A phenylalanine stood out from a helix of the target, a phage head morphogenesis domain-containing protein from Actinomycetes. Leucines and small side chains extended the nonpolar surface around it, and arginines and glutamines lined the margins. A 64-residue minibinder was edited against this site. Nothing described here was measured: every structure and every effect on binding is a prediction.

Target: MSRVATLLAIRIRKAATQADLADIDAWWARVSPQIRQEIQLGQSATAFLTRRYLREHAALQGVDLSPVIVSLPSDQIDISLRVSGPVAFKDGMTQTGSEVAAARSMSRELEGTVARLTLAGGRQTTMQTFRARPAVMGWRRVIRGKGCPFCLMLRGRGVVYSKGTVNFRTHNHCRCTAELVYRRAAEPPDVRRLQQQWQEATAGTSGTEAIAAWRSYVRENNL

Starting binder: MTFEEFAKEYAPGLTYPALRAALKAFFEKHKDKYSDEEIFEMIIKLFQGGPKNLKDFIKKLKKF

In the starting model, the binder's Y10, E37, F40, E41 and I44 surrounded that phenylalanine, the target's F48. The binder's L14, F47 and F57 met the target's L41. Each mutant was made from, and compared with, the best design so far, called the incumbent.

With F to M at position 47, binding was likely to be much poorer. From the binder's third helix, F47 had rested against the target's V4, L8 and L41, whereas the mutant could not be placed reliably. Methionine is nonpolar too, but its flexible chain may have been a poor substitute for a rigid ring.

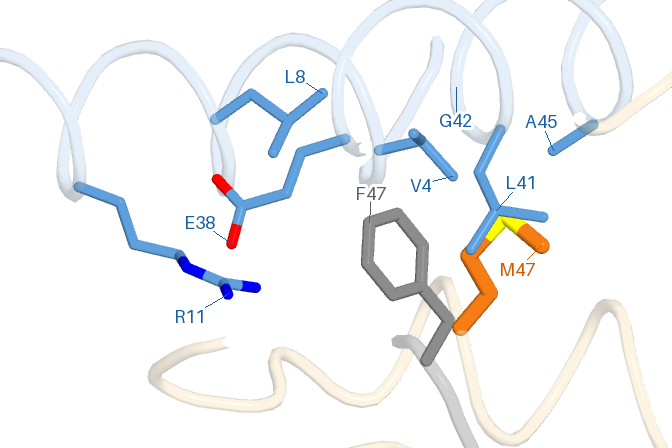
F to M at position 47, overlaid on the earlier pose near the target's V4, L8 and L41, with the old side chain gray, the new one orange and target residues blue. Only one of the repeated predictions is pictured each time, with dashes for its possible hydrogen bonds; the text counts only contacts that most of the models share.

Owing to F to R at position 57, the predicted interaction was severely undermined. F57, in the fourth helix, had leaned on the target's L41, and no dependable binding mode emerged with arginine. A charge was presumably ill suited to covering a leucine.

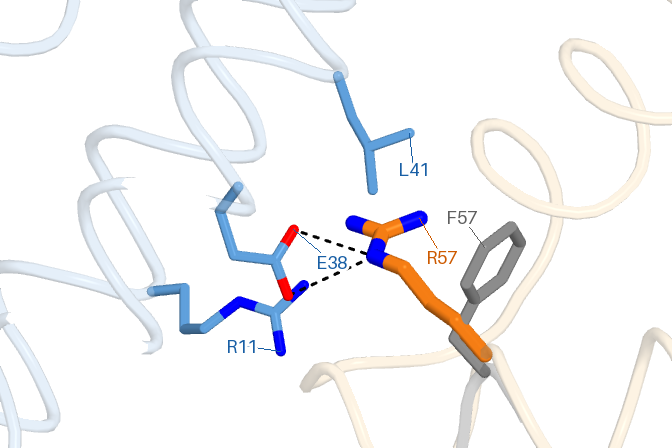
F to R at position 57, with the target's R11, E38 and L41.

The next change was E to Q at position 9, and the computed outcome was an improvement. This first-helix residue touched the target's I69 before and after, while the binder's K52 gained a backbone hydrogen bond to the target's R11. A neutral amide may have sat more easily beside isoleucine, though that did not explain the distant bond. The mutant became the incumbent.

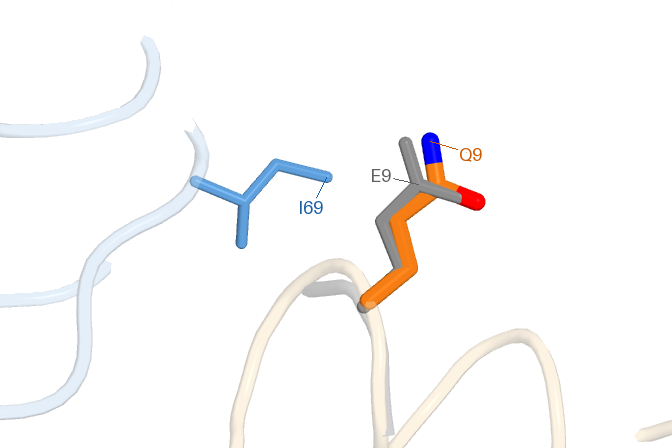
E to Q at position 9, with the target's I69.

The prediction for G to A at position 13 amounted to a major setback. The loop glycine had made a backbone hydrogen bond to the target's Q37; with alanine, the binder's placement became uncertain. Glycine permits tight approaches and unusual backbone angles, either of which a methyl group could have obstructed.

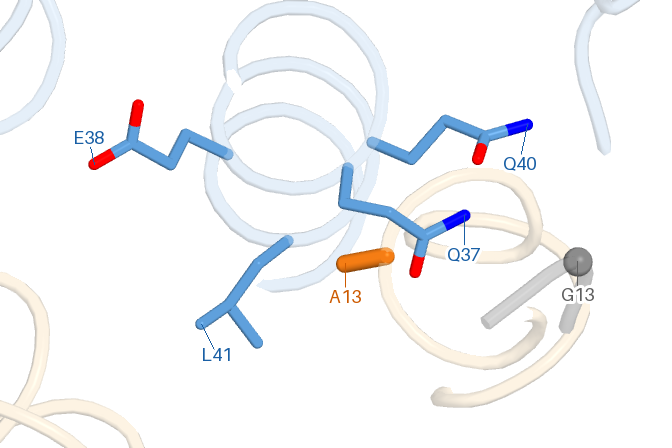
G to A at position 13, overlaid on the earlier pose near the target's Q37, Q40 and L41.

After Y to L at position 10, the modelled interface was plausibly far less stable. Leucine kept this first-helix residue's backbone hydrogen bond to the target's S44 but lost its contact with the target's F48. The binder's F40 and F47 also parted from the target's S44 and L8, respectively, suggesting that the aromatic ring had helped seat the wider interface.

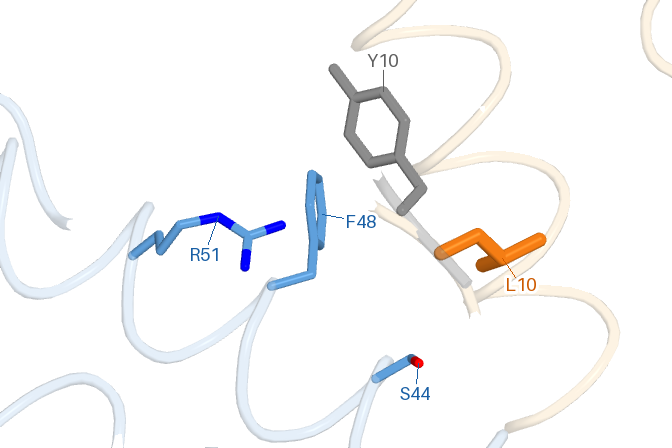
Y to L at position 10, with the target's S44, F48 and R51.

Binding was examined for L to H at position 14, and the computed result was a heavy loss relative to the incumbent. The loop leucine had lain against the target's Q40 and L41, but the mutant had no trustworthy docked arrangement. A flat, polar imidazole probably fitted badly where a branched hydrocarbon had been.

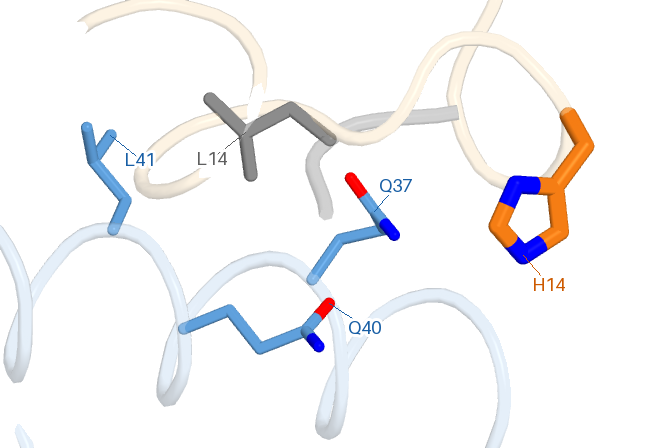
L to H at position 14, overlaid on the earlier pose near the target's Q37, Q40 and L41.

With K to M at position 45, binding was likely to be comparable. Neither side chain at this third-helix position engaged the target consistently. Elsewhere, the binder's I44 reached the target's L49, while the bond from its K52 to the target's R11 disappeared. The edit was not retained.

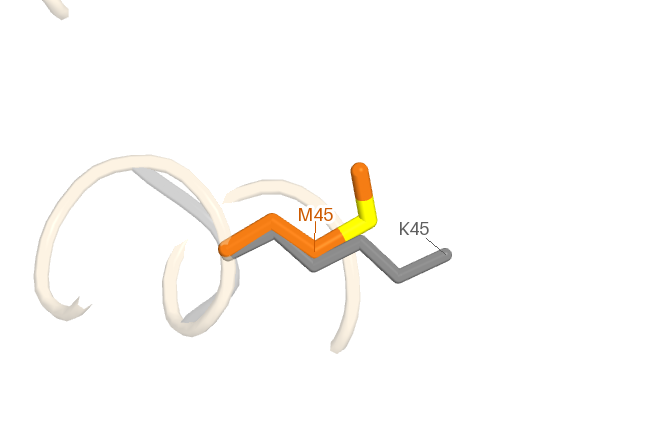
K to M at position 45, with no target residue near enough to draw.

Y to F at position 16 left the predicted interaction essentially undisturbed. The loop tyrosine had touched the target's Q34 and Q37; phenylalanine gave up Q34, stayed against Q37 and added a backbone hydrogen bond to it. The hydroxyl thus seemed dispensable, but the incumbent kept its tyrosine.

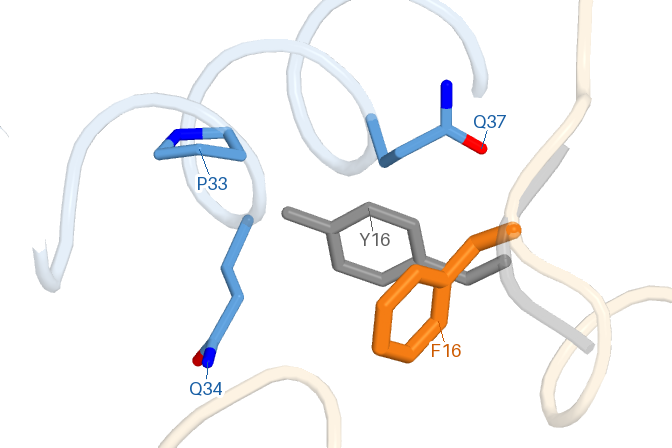
Y to F at position 16, with the target's P33, Q34 and Q37.

The next change was L to G at position 19, and the computed outcome was a steep decline. L19, in the second helix, had only grazed the target's Q37, yet the mutant found no convincing position on the target. So faint a contact hardly explained this. More probably, glycine weakened the helix or removed support within the binder.

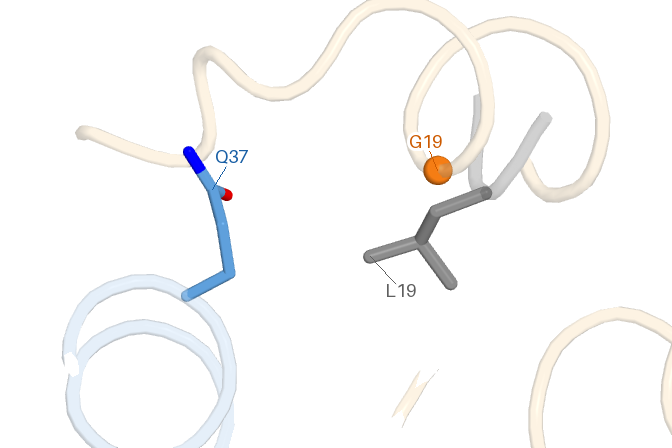
L to G at position 19, with the target's Q37.

The prediction for F to R at position 47 amounted to a severe setback. Arginine still touched the target's L41 and hydrogen-bonded to the backbone of its E38, but abandoned V4 and L8 and brought a positive charge close to the target's R11. The binder's K52 also lost its bond to R11. Repulsion and lost nonpolar contact apparently outweighed the new hydrogen bond.

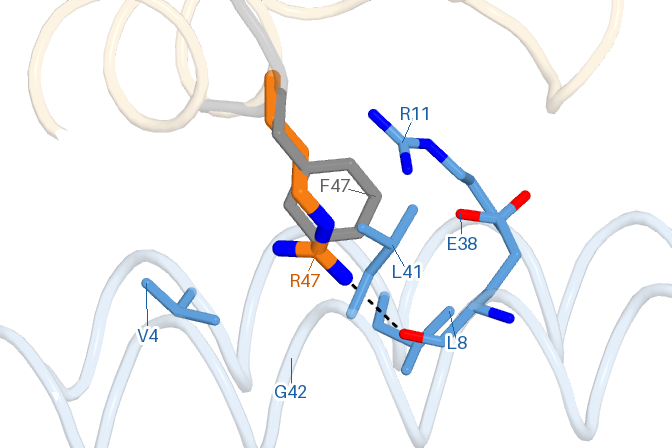
F to R at position 47, with the target's V4, L8, R11, E38 and L41.

After L to A at position 19, the modelled interface was plausibly less stable. The faint contact with the target's Q37 lapsed, as did the bond from the binder's K52 to the target's R11. Alanine favors helices and cost less than glycine, but the decline with both suggested that leucine's bulk supported the binder's fold.

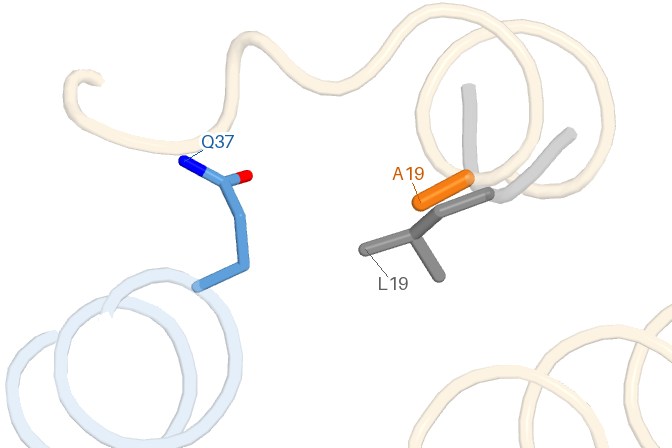
L to A at position 19, with the target's Q37.

Binding was examined for F to W at position 40, and the computed result was a large loss relative to the incumbent. F40, in the third helix, had fitted against the target's S44 and F48, whereas the mutant's pose was unresolved. The larger indole may have crowded this part of the interface.

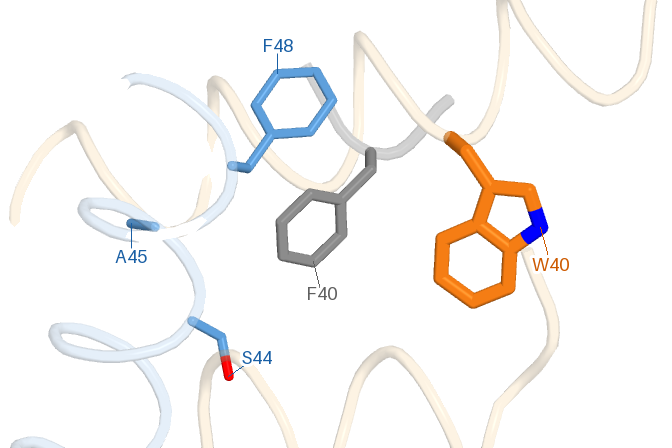
F to W at position 40, overlaid on the earlier pose near the target's S44, A45 and F48.

With I to F at position 44, binding was likely to be much poorer. One helical turn beyond F40, the isoleucine had nestled against the target's A45 and F48. No reliable complex was obtained with phenylalanine, whose ring perhaps needed more room than the surface over that alanine allowed.

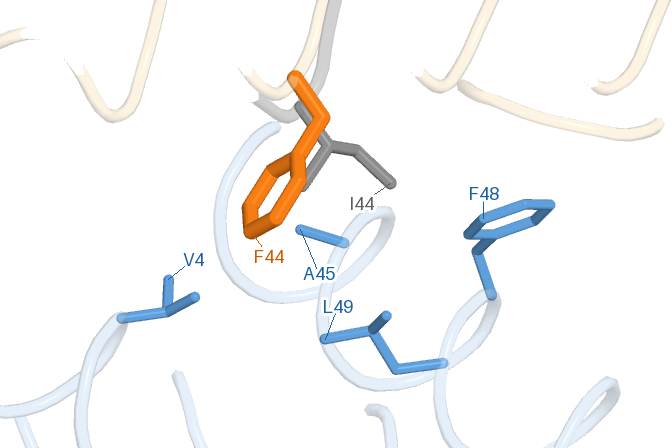
I to F at position 44, with the target's V4, A45, F48 and L49.

Owing to L to I at position 14, the predicted interaction was reinforced. Isoleucine preserved the contacts with the target's Q40 and L41, and the binder's I44 gained contact with the target's L49. Unlike histidine, it kept the position aliphatic, and its different branching may have refined the fit. This mutant, carrying Q9 and I14, became the incumbent.

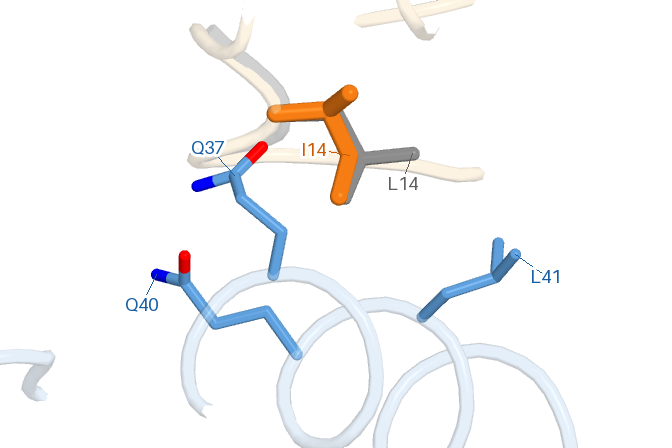
L to I at position 14, with the target's Q37, Q40 and L41.

The next change was A to E at position 18, and the computed outcome was about the same binding. Neither residue made a lasting contact with the target from this second-helix position, so the added charge presumably had little to act on. Alanine stayed.

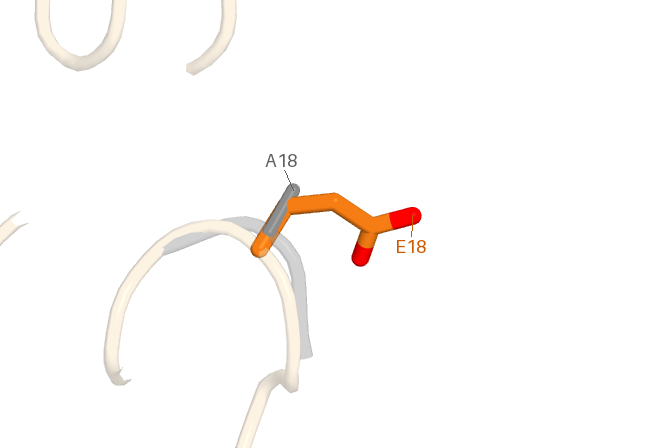
A to E at position 18, with no target residue near enough to draw.

The prediction for F to W at position 40, now in the incumbent carrying I14, amounted to a setback. This time tryptophan kept the contacts with the target's S44 and F48, but the binder's I44 lost the target's L49. The penalty was milder than before, though again consistent with an oversized ring disturbing its neighbors.

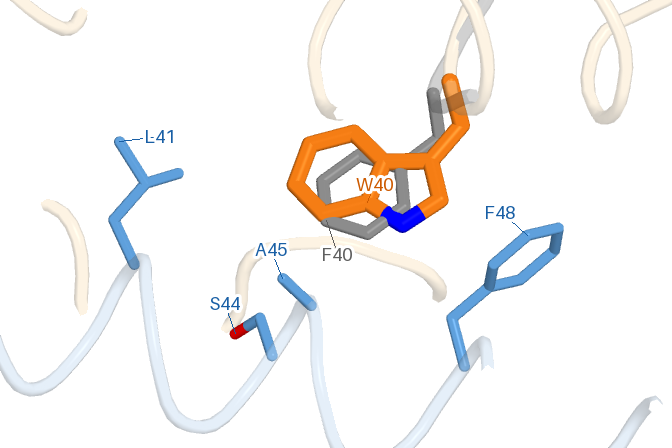
F to W at position 40, with the target's L41, S44, A45 and F48.

After F to L at position 47, the modelled interface was plausibly as stable as before. Phenylalanine had spanned the target's V4, L8, L41 and G42, while leucine held only L41, so the contacts did not explain the tolerance. A compact, branched hydrocarbon may have served better than methionine or arginine, although those were tested in earlier incumbents. F47 was kept.

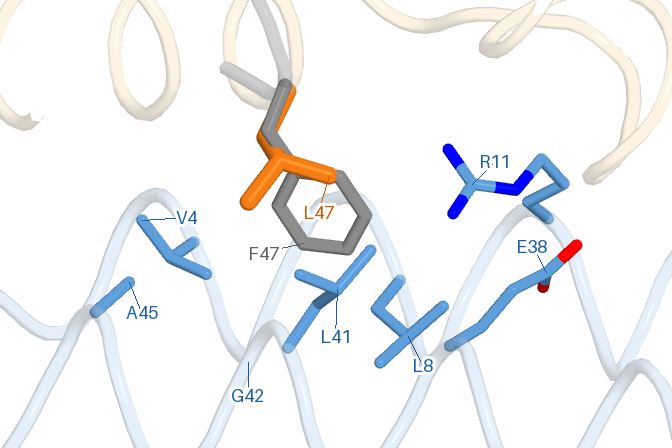
F to L at position 47, with the target's V4, L8, L41 and G42.

Binding was examined for P to Y at position 51, and the computed result was a gain over the incumbent. The loop proline had been linked to the target's R11 by a backbone hydrogen bond. Tyrosine instead lay against the target's R11 and E38 and hydrogen-bonded to E38, although the binder's E41 lost contact with the target's F48. A ring tipped with a hydroxyl probably suited these long, charged side chains. The edit was kept.

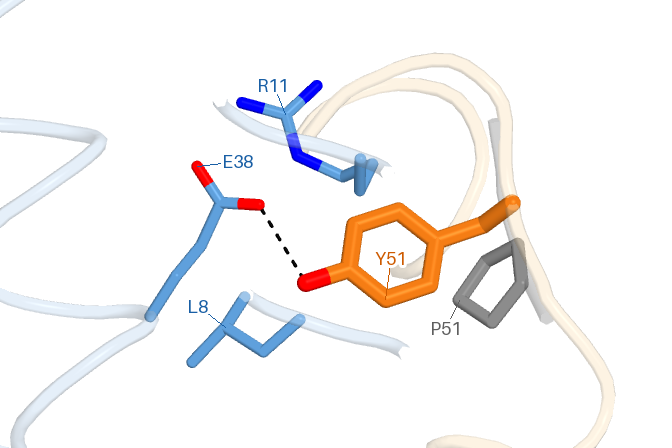
P to Y at position 51, with the target's L8, R11 and E38.

That mutant was the best design overall, combining E to Q at position 9, L to I at position 14 and P to Y at position 51. Its interface was modelled with confidence, and its predicted binding was far better than that of the starting binder.

Final binder: MTFEEFAKQYAPGITYPALRAALKAFFEKHKDKYSDEEIFEMIIKLFQGGYKNLKDFIKKLKKF

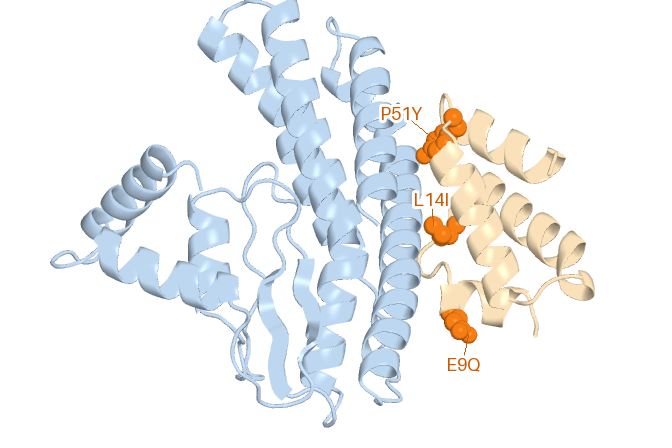
The final complex, with the target pale blue, the binder pale orange and the side chains that differ from the start as orange spheres.

The predictions favored a closely fitted nonpolar center. Around the target's F48, they preferred the binder's Y10, F40 and I44, with I44 also reaching the target's L49. Around the target's L41, they preferred isoleucine at binder position 14, phenylalanine at 57, and phenylalanine or leucine at 47. Glycine at 13 and leucine at 19 appeared to support the binder's shape near the target's Q37, where either tyrosine or phenylalanine served at binder position 16.

At the margins, the models favored glutamine at binder position 9 beside the target's I69, and tyrosine at 51 against its R11 and E38. The binder's E37 and E41 formed salt bridges with the target's R55 and R52, respectively, but were never varied. The predictions argued against arginine at binder positions 47 and 57, methionine at 47, histidine at 14, bulkier residues at 13, 40 and 44, and smaller ones at 10 and 19.